# Tuning a helical minibinder against a Pseudomonas DUF3144 protein

The target, a DUF3144 domain-containing protein from Pseudomonas: MDVVAFKQFINDQIQLFAEKLGDAKHSSNDGVSLGKLTFYLAVRQSIDKKASEQDMGLVGAFNDTLQALGMVEPGKTFMSKLDT

The starting binder, 93 residues long: SNKEEVKKLAIKYIQQAQEILQDPNIESFSISEFENMIDKLIDVRKLLKKYAPDDSQAKYLTSQIETLERQLEIRVVVKEAKEKKEKEKEENN

A model of the two together, with the target as the first chain:
Amino acid sequence: MDVVAFKQFINDQIQLFAEKLGDAKHSSNDGVSLGKLTFYLAVRQSIDKKASEQDMGLVGAFNDTLQALGMVEPGKTFMSKLDT
Amino acid sequence: SNKEEVKKLAIKYIQQAQEILQDPNIESFSISEFENMIDKLIDVRKLLKKYAPDDSQAKYLTSQIETLERQLEIRVVVKEAKEKKEKEKEENN
Repeated sequence: MDVVAFKQFINDQIQLFAEKLGDAKHSSNDGVSLGKLTFYLAVRQSIDKKASEQDMGLVGAFNDTLQALGMVEPGKTFMSKLDT
Repeated sequence: SNKEEVKKLAIKYIQQAQEILQDPNIESFSISEFENMIDKLIDVRKLLKKYAPDDSQAKYLTSQIETLERQLEIRVVVKEAKEKKEKEKEENN
């Protein structure tokens, strides 16, 4: 997956959970949709170099978790898994 | 001072964002109106970091600003999704 496809995936996820959050029929899942939307927005802002410190903290914690699991090399981000 | 001027501006923009988010007619706001408020918040957050980096009140204001930015961003993407869905219905009729 290259960076263009990854950005499209992130935008598709944002669209999906924005739809779910705006739909009254999904009120029982609002917390899940909000949590996922919050994370995907933080990732998009990070890609666009517009991340707040809170966004950097959220995405950074996820990345640290992947490094602890051996899925991402120390000193690198999960973005290093994208094809150039 | 530039620090005190930026803190005053931050308080003003925080109040404006809170008024939008608490407005009973929030559904009547356009995407452009939400985005303009987000841009103001981003700009003043950057000014706080530049002119008041170690100021405890500025750190508190920055945290409030980041929360409000996220709340407004959620309003933008929800409204974008609704408008796209309504446009698809019109095209199918």

The site is mostly helical. Target residues Ile14, Ala18, Leu21, Leu37 and Leu41 form a nonpolar patch, flanked by a polar stretch that includes Arg44, Gln45, Ser52, Glu53, Gln54 and Asp55. The binder lays its third helix across both, with Ile74, Val77, Val78 and Ala81 on the patch.

All structures here are computed, and effects on binding are judged from those models rather than measured. Each mutant is built on and compared with the baseline, the best design so far.

## Mutant 1: E86Q

Binder Glu86, late in helix 3, has no steady contact with the target. Predicted affinity is essentially unchanged by E86Q. Glutamine stays clear too, so the charge seems unimportant, and the baseline stands.

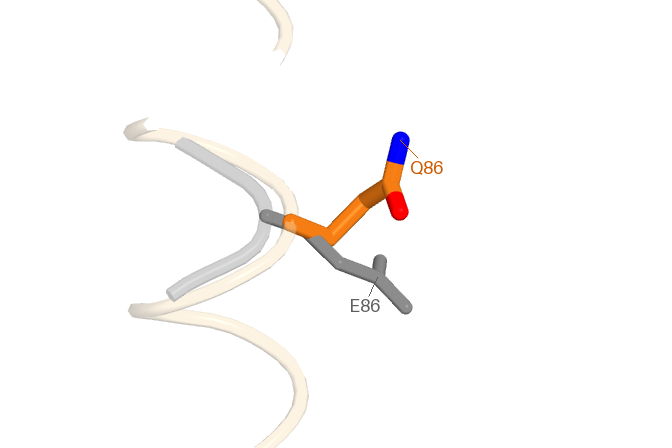
E86Q, with no target residue near enough to draw; close-ups show old side chains in gray, new ones in orange and target residues in blue. The close-ups each come from a single predicted structure, whose polar contacts are dashed; a bond that most other predictions lack is treated as absent in the text.

## Mutant 2: E5K, V6A

Binder Glu5 and Val6 sit in helix 1, off the interface. Reversing one charge and trimming the valine is predicted to be harmless. Neither new side chain reaches the target, and neither is kept.

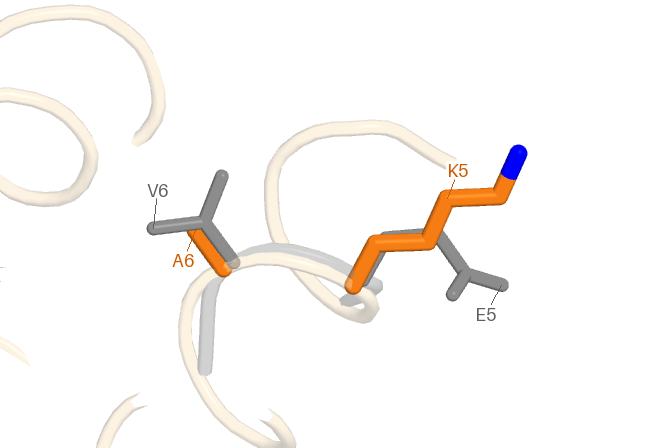
E5K and V6A, with no target residue close enough to show.

## Mutant 3: K49A

Lys49, in the binder's second helix, only grazes target Glu53. With alanine, predicted binding is about the same. The contact disappears, suggesting that these opposite charges contribute little. Lys49 stays.

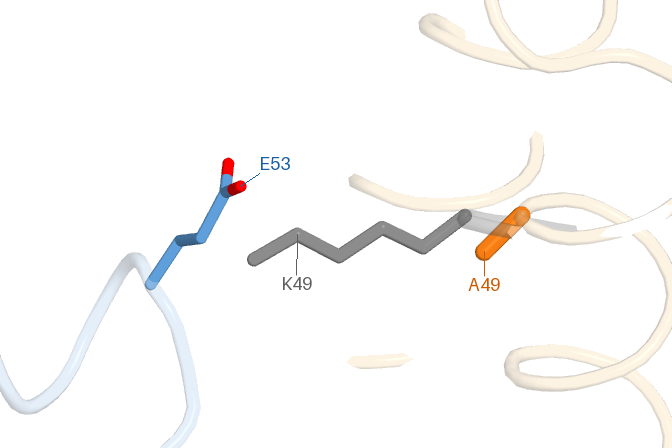
K49A beside target Glu53.

## Mutant 4: E66D, K82Q

Binder Glu66 lies against target Ser52, Glu53 and Gln54, hydrogen bonding to the backbone of the latter two but bringing its charge near Glu53. Binder Lys82 rests on target Gly22. Predicted affinity rises, and this becomes the baseline.

The shorter Asp66 still meets Ser52 and Gln54, giving up the backbone bonds and the close approach to Glu53. Gln82 hydrogen bonds to the Gly22 backbone, while binder Glu73 gains contact with target Leu41 and a salt bridge to target Arg44. Reduced repulsion is a plausible explanation, but the two substitutions cannot be separated here.

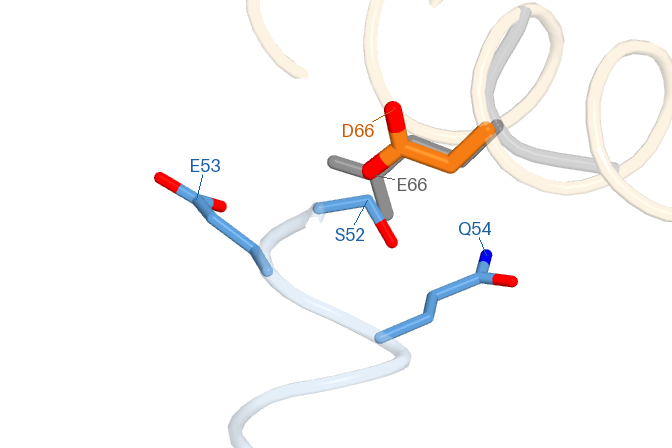
E66D with target Ser52, Glu53 and Gln54.

## Mutant 5: K84R

Binder Lys84 leans on target Gln15 and hydrogen bonds to it. Arginine leaves predicted affinity level. It keeps the packing without the bond, and binder Glu73 loses its new contacts, so these interactions look individually modest. The baseline is unchanged.

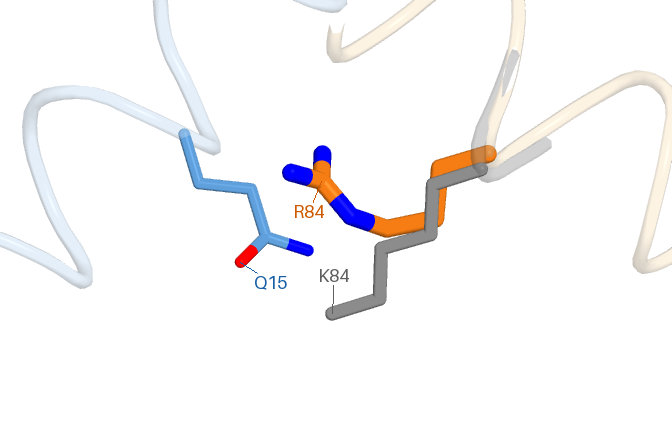
K84R next to target Gln15.

## Mutant 6: R70H, E73K, V78I

Binder Arg70 and Glu73 both touch target Leu41 and form salt bridges with target Asp55 and Arg44, respectively. Binder Val78 sits on target Ala18 and Leu21. Predicted binding is weaker, and the set is dropped.

His70 hydrogen bonds to target Thr38, Ile78 keeps the valine's partners, and Lys73 finds no steady contact. Binder Ser63 also loses its bonds to target Gln54. A positive charge near Arg44 may be unfavorable, though no substitution is tested alone.

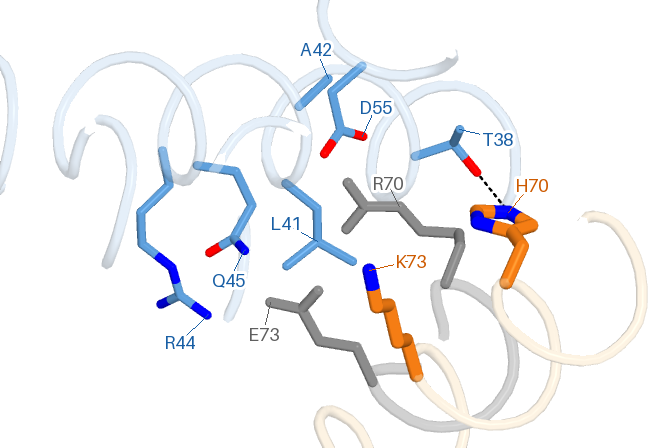
R70H and E73K among target Thr38, Leu41, Arg44, Gln45 and Asp55.

## Mutant 7: V78A

This substitution removes the branches of binder Val78, which cover target Ala18 and Leu21. Predicted affinity falls sharply. Alanine merely brushes those residues and target Gly22, and polar contacts loosen elsewhere along the helix. The valine probably supplies nonpolar bulk that seats the helix, and it is retained.

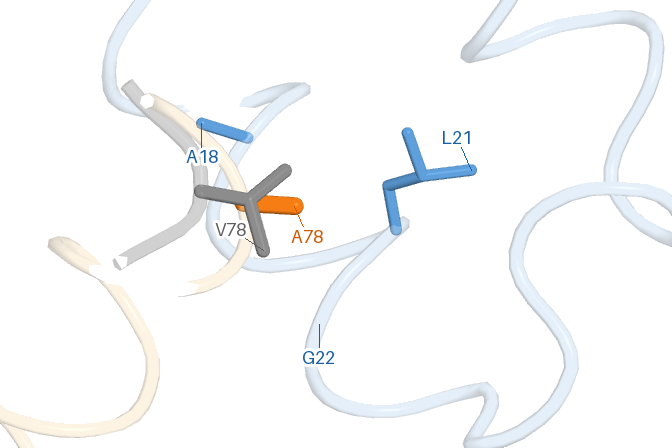
V78A facing target Ala18, Leu21 and Gly22.

## Mutant 8: S63I

Binder Ser63 hydrogen bonds to target Gln54 through both backbone and side chain. Isoleucine makes no real difference to predicted binding. The backbone bond survives, so the hydroxyl appears dispensable. The baseline keeps serine.

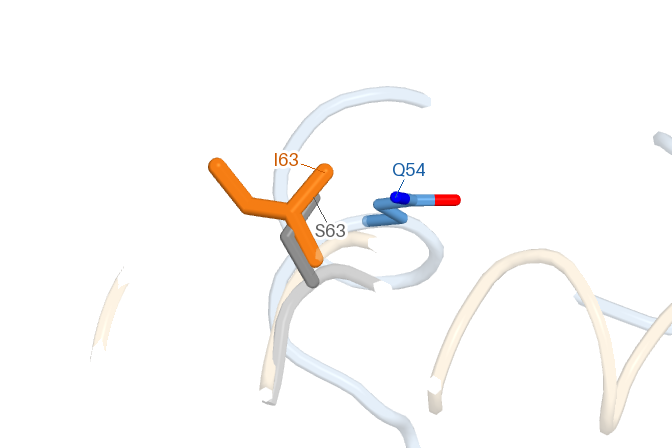
S63I beside target Gln54.

## Mutant 9: N2K, S56K, Q82K

Binder Asn2 and Ser56 are off the interface, while Gln82 touches target Gly22 and bonds to its backbone. With lysine at all three, predicted affinity holds steady, and the baseline remains. Only Lys82 reaches the target, resting on Gly22 without the bond. This hints that Asp66 mattered more than Gln82 in mutant 4.

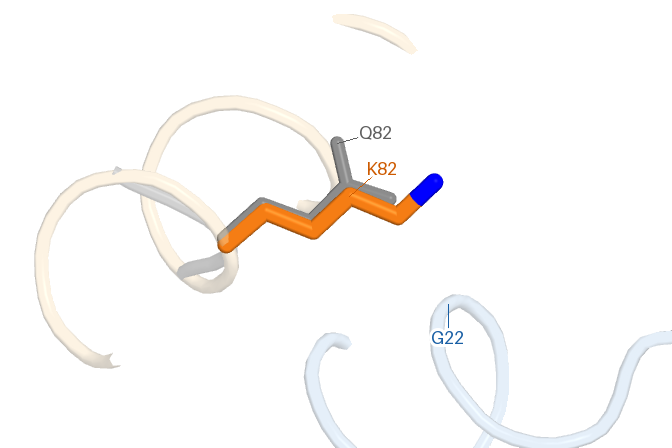
Q82K at target Gly22.

## Mutant 10: S63A, I74V, A81G

Binder Ser63 bonds to target Gln54, Ile74 contacts target Leu37, and Ala81 nestles against target Ala18 and Glu19. Shrinking all three is predicted to be very harmful, and none is kept.

Ala63 preserves the backbone bond, Val74 touches target Leu34 as well as Leu37, and Gly81 hardly reaches Glu19. Since the serine hydroxyl seemed expendable, suspicion falls on the other two substitutions. Glycine both removes a packing methyl and tends to destabilize helices, but its share is unresolved.

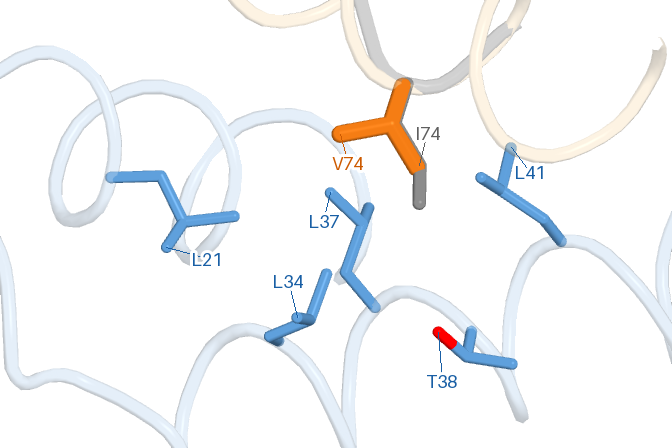
I74V with target Leu21, Leu34, Leu37, Thr38 and Leu41.

## Mutant 11: D66E, R70V, K84E

Binder Asp66 meets target Ser52 and Gln54, Arg70 engages target Leu41 and Asp55, and Lys84 bonds to target Gln15. Predicted affinity decreases steeply, so the baseline stays.

Glu66 regains its backbone bonds but again crowds target Glu53. Val70 only skims target Thr38 and Asp55, and Glu84 lets go of Gln15. Together the substitutions make the binder more negative against a site with several acidic residues, which may explain the loss better than any one contact.

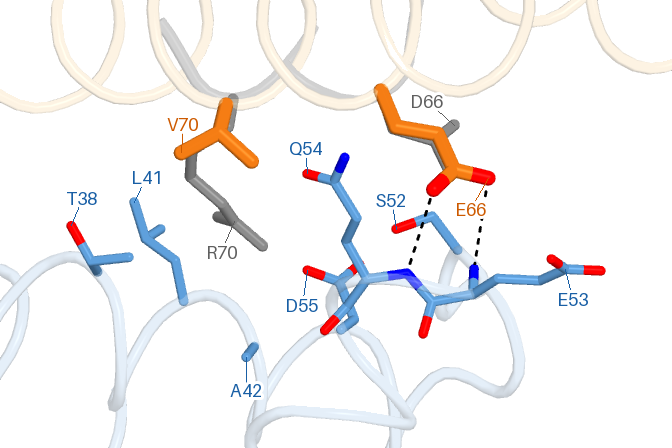
D66E and R70V near target Thr38, Leu41 and Ser52 through Asp55.

## Mutant 12: K8A, E73L, Q82K

Binder Lys8 is away from the target, Glu73 touches target Leu41 and pairs with Arg44, and Gln82 bonds to target Gly22. Predicted binding is stronger, and all three substitutions enter the baseline.

Ala8 makes no contact, and Lys82 rests on Gly22. Leu73 packs against target Leu41 and Gln45, and binder Val77 now reaches Leu41 too. Meanwhile binder Arg70 leaves Leu41 and Asp55, and Asp66 moves near target Glu53. Leucine is the likeliest contributor, though not isolated: extending the nonpolar contact seems to outweigh the lost salt bridges.

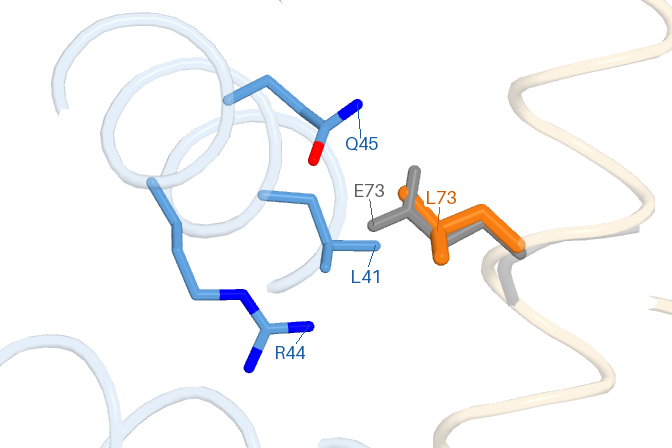
E73L with target Leu41, Arg44 and Gln45.

## Mutant 13: K46N

Binder Lys46, in helix 2, has no steady partner on the target. The substitution is predicted to be neutral and is not adopted. Asparagine makes no contact either, and a new hydrogen bond from binder Glu69 to target Gln45 brings no evident benefit.

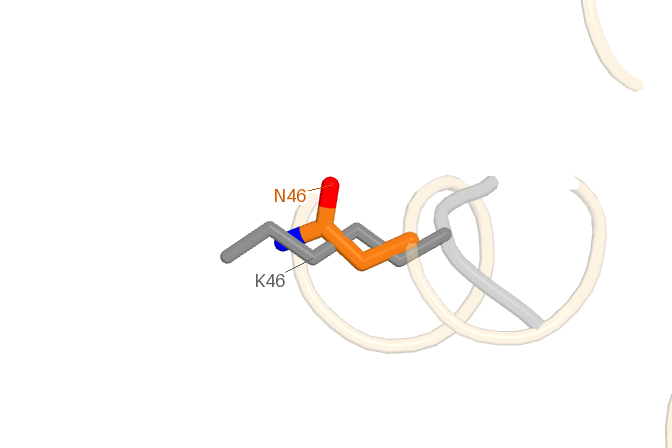
K46N, with no target residue within drawing range.

## Mutant 14: R70T

In the current baseline, binder Arg70 hydrogen bonds to target Gln54. Predicted affinity increases with threonine, which is carried forward. Thr70 only lightly touches target Thr38 and Asp55, so the contacts do not explain the gain. Valine made similar contacts in mutant 11, but alongside other substitutions and before Leu73 was present.

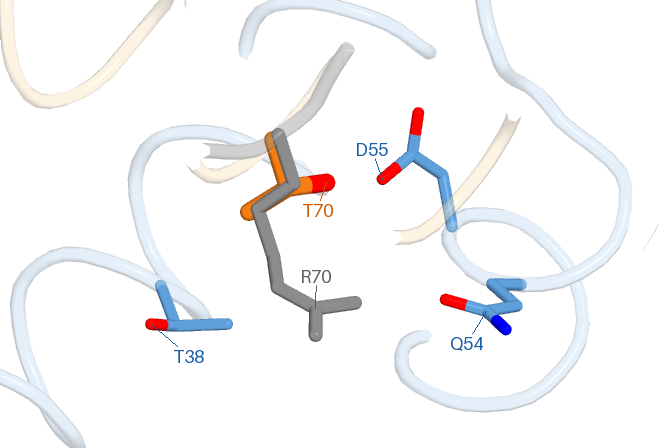
R70T among target Thr38, Gln54 and Asp55.

## Mutant 15: S63N

Binder Ser63 again has both backbone and side-chain bonds to target Gln54. Predicted binding barely moves with asparagine, and serine stays. As with isoleucine, only the backbone bond persists, consistent with a position that tolerates varied side chains.

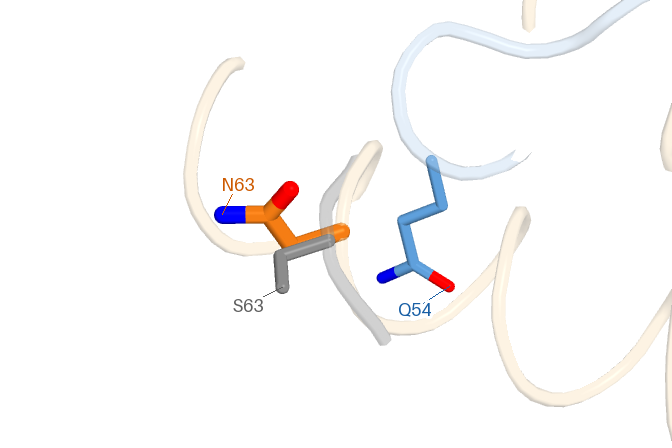
S63N next to target Gln54.

## Mutant 16: R45A

Binder Arg45, in helix 2, just brushes target Ser52. Predicted affinity falls with alanine, so arginine is retained. Ala45 makes no contact, although binder Lys49 gains a salt bridge to target Glu53 and Asp66 bonds to its backbone. The contacts do not account for the loss; perhaps arginine offsets the negative charge gathered around this loop.

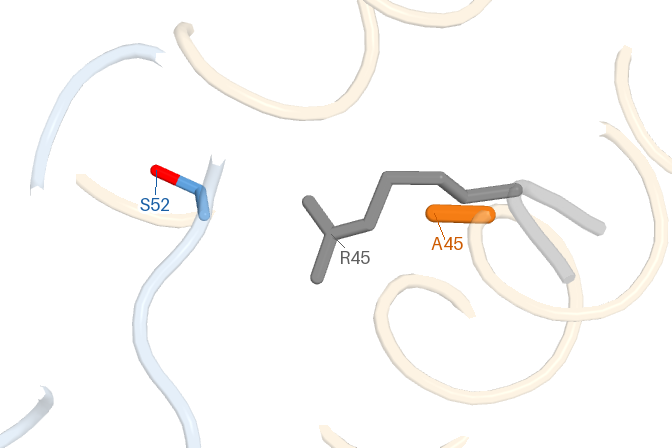
R45A near target Ser52.

## What this target wants

The best design is mutant 14, which differs from the start by K8A, E66D, R70T and E73L. Its predicted binding is much stronger, and its interface is modelled with confidence.

Final sequence: SNKEEVKALAIKYIQQAQEILQDPNIESFSISEFENMIDKLIDVRKLLKKYAPDDSQAKYLTSQIDTLETQLLIRVVVKEAKEKKEKEKEENN

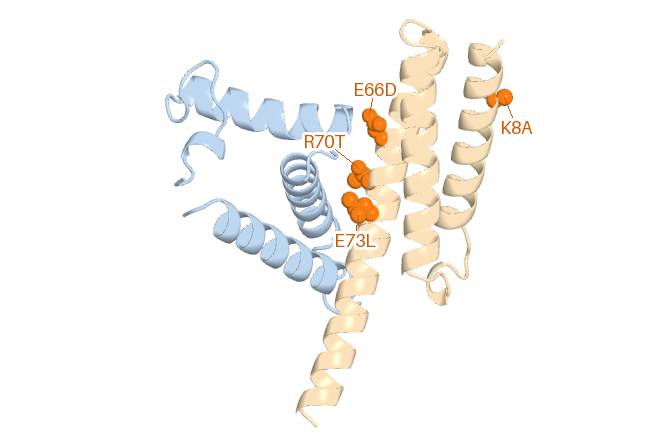
The final complex, with the target pale blue, the binder pale orange and side chains that differ from the start as orange spheres.

The predictions favor a continuous nonpolar face on binder helix 3. Leu73, Ile74, Val77, Val78 and Ala81 cover target Leu41, Leu37, Ile14, Ala18 and Leu21. The need for bulk is clearest at binder position 78, while support for leucine at 73, isoleucine at 74 and alanine at 81 comes from combined substitutions.

At the polar end, the models prefer a short aspartate at binder position 66, threonine over arginine at 70 once Leu73 is present, and arginine at 45. Position 63 holds target Gln54 through its backbone and accepts varied side chains. Lysine or glutamine serves at 82, and lysine or arginine at 84, beside target Gln15.

The predictions argue against shrinking the nonpolar face and, less certainly, against a positive charge near target Arg44 or extra negative charge along the interface. An added hydrogen bond or salt bridge alone is a poor guide to predicted affinity here.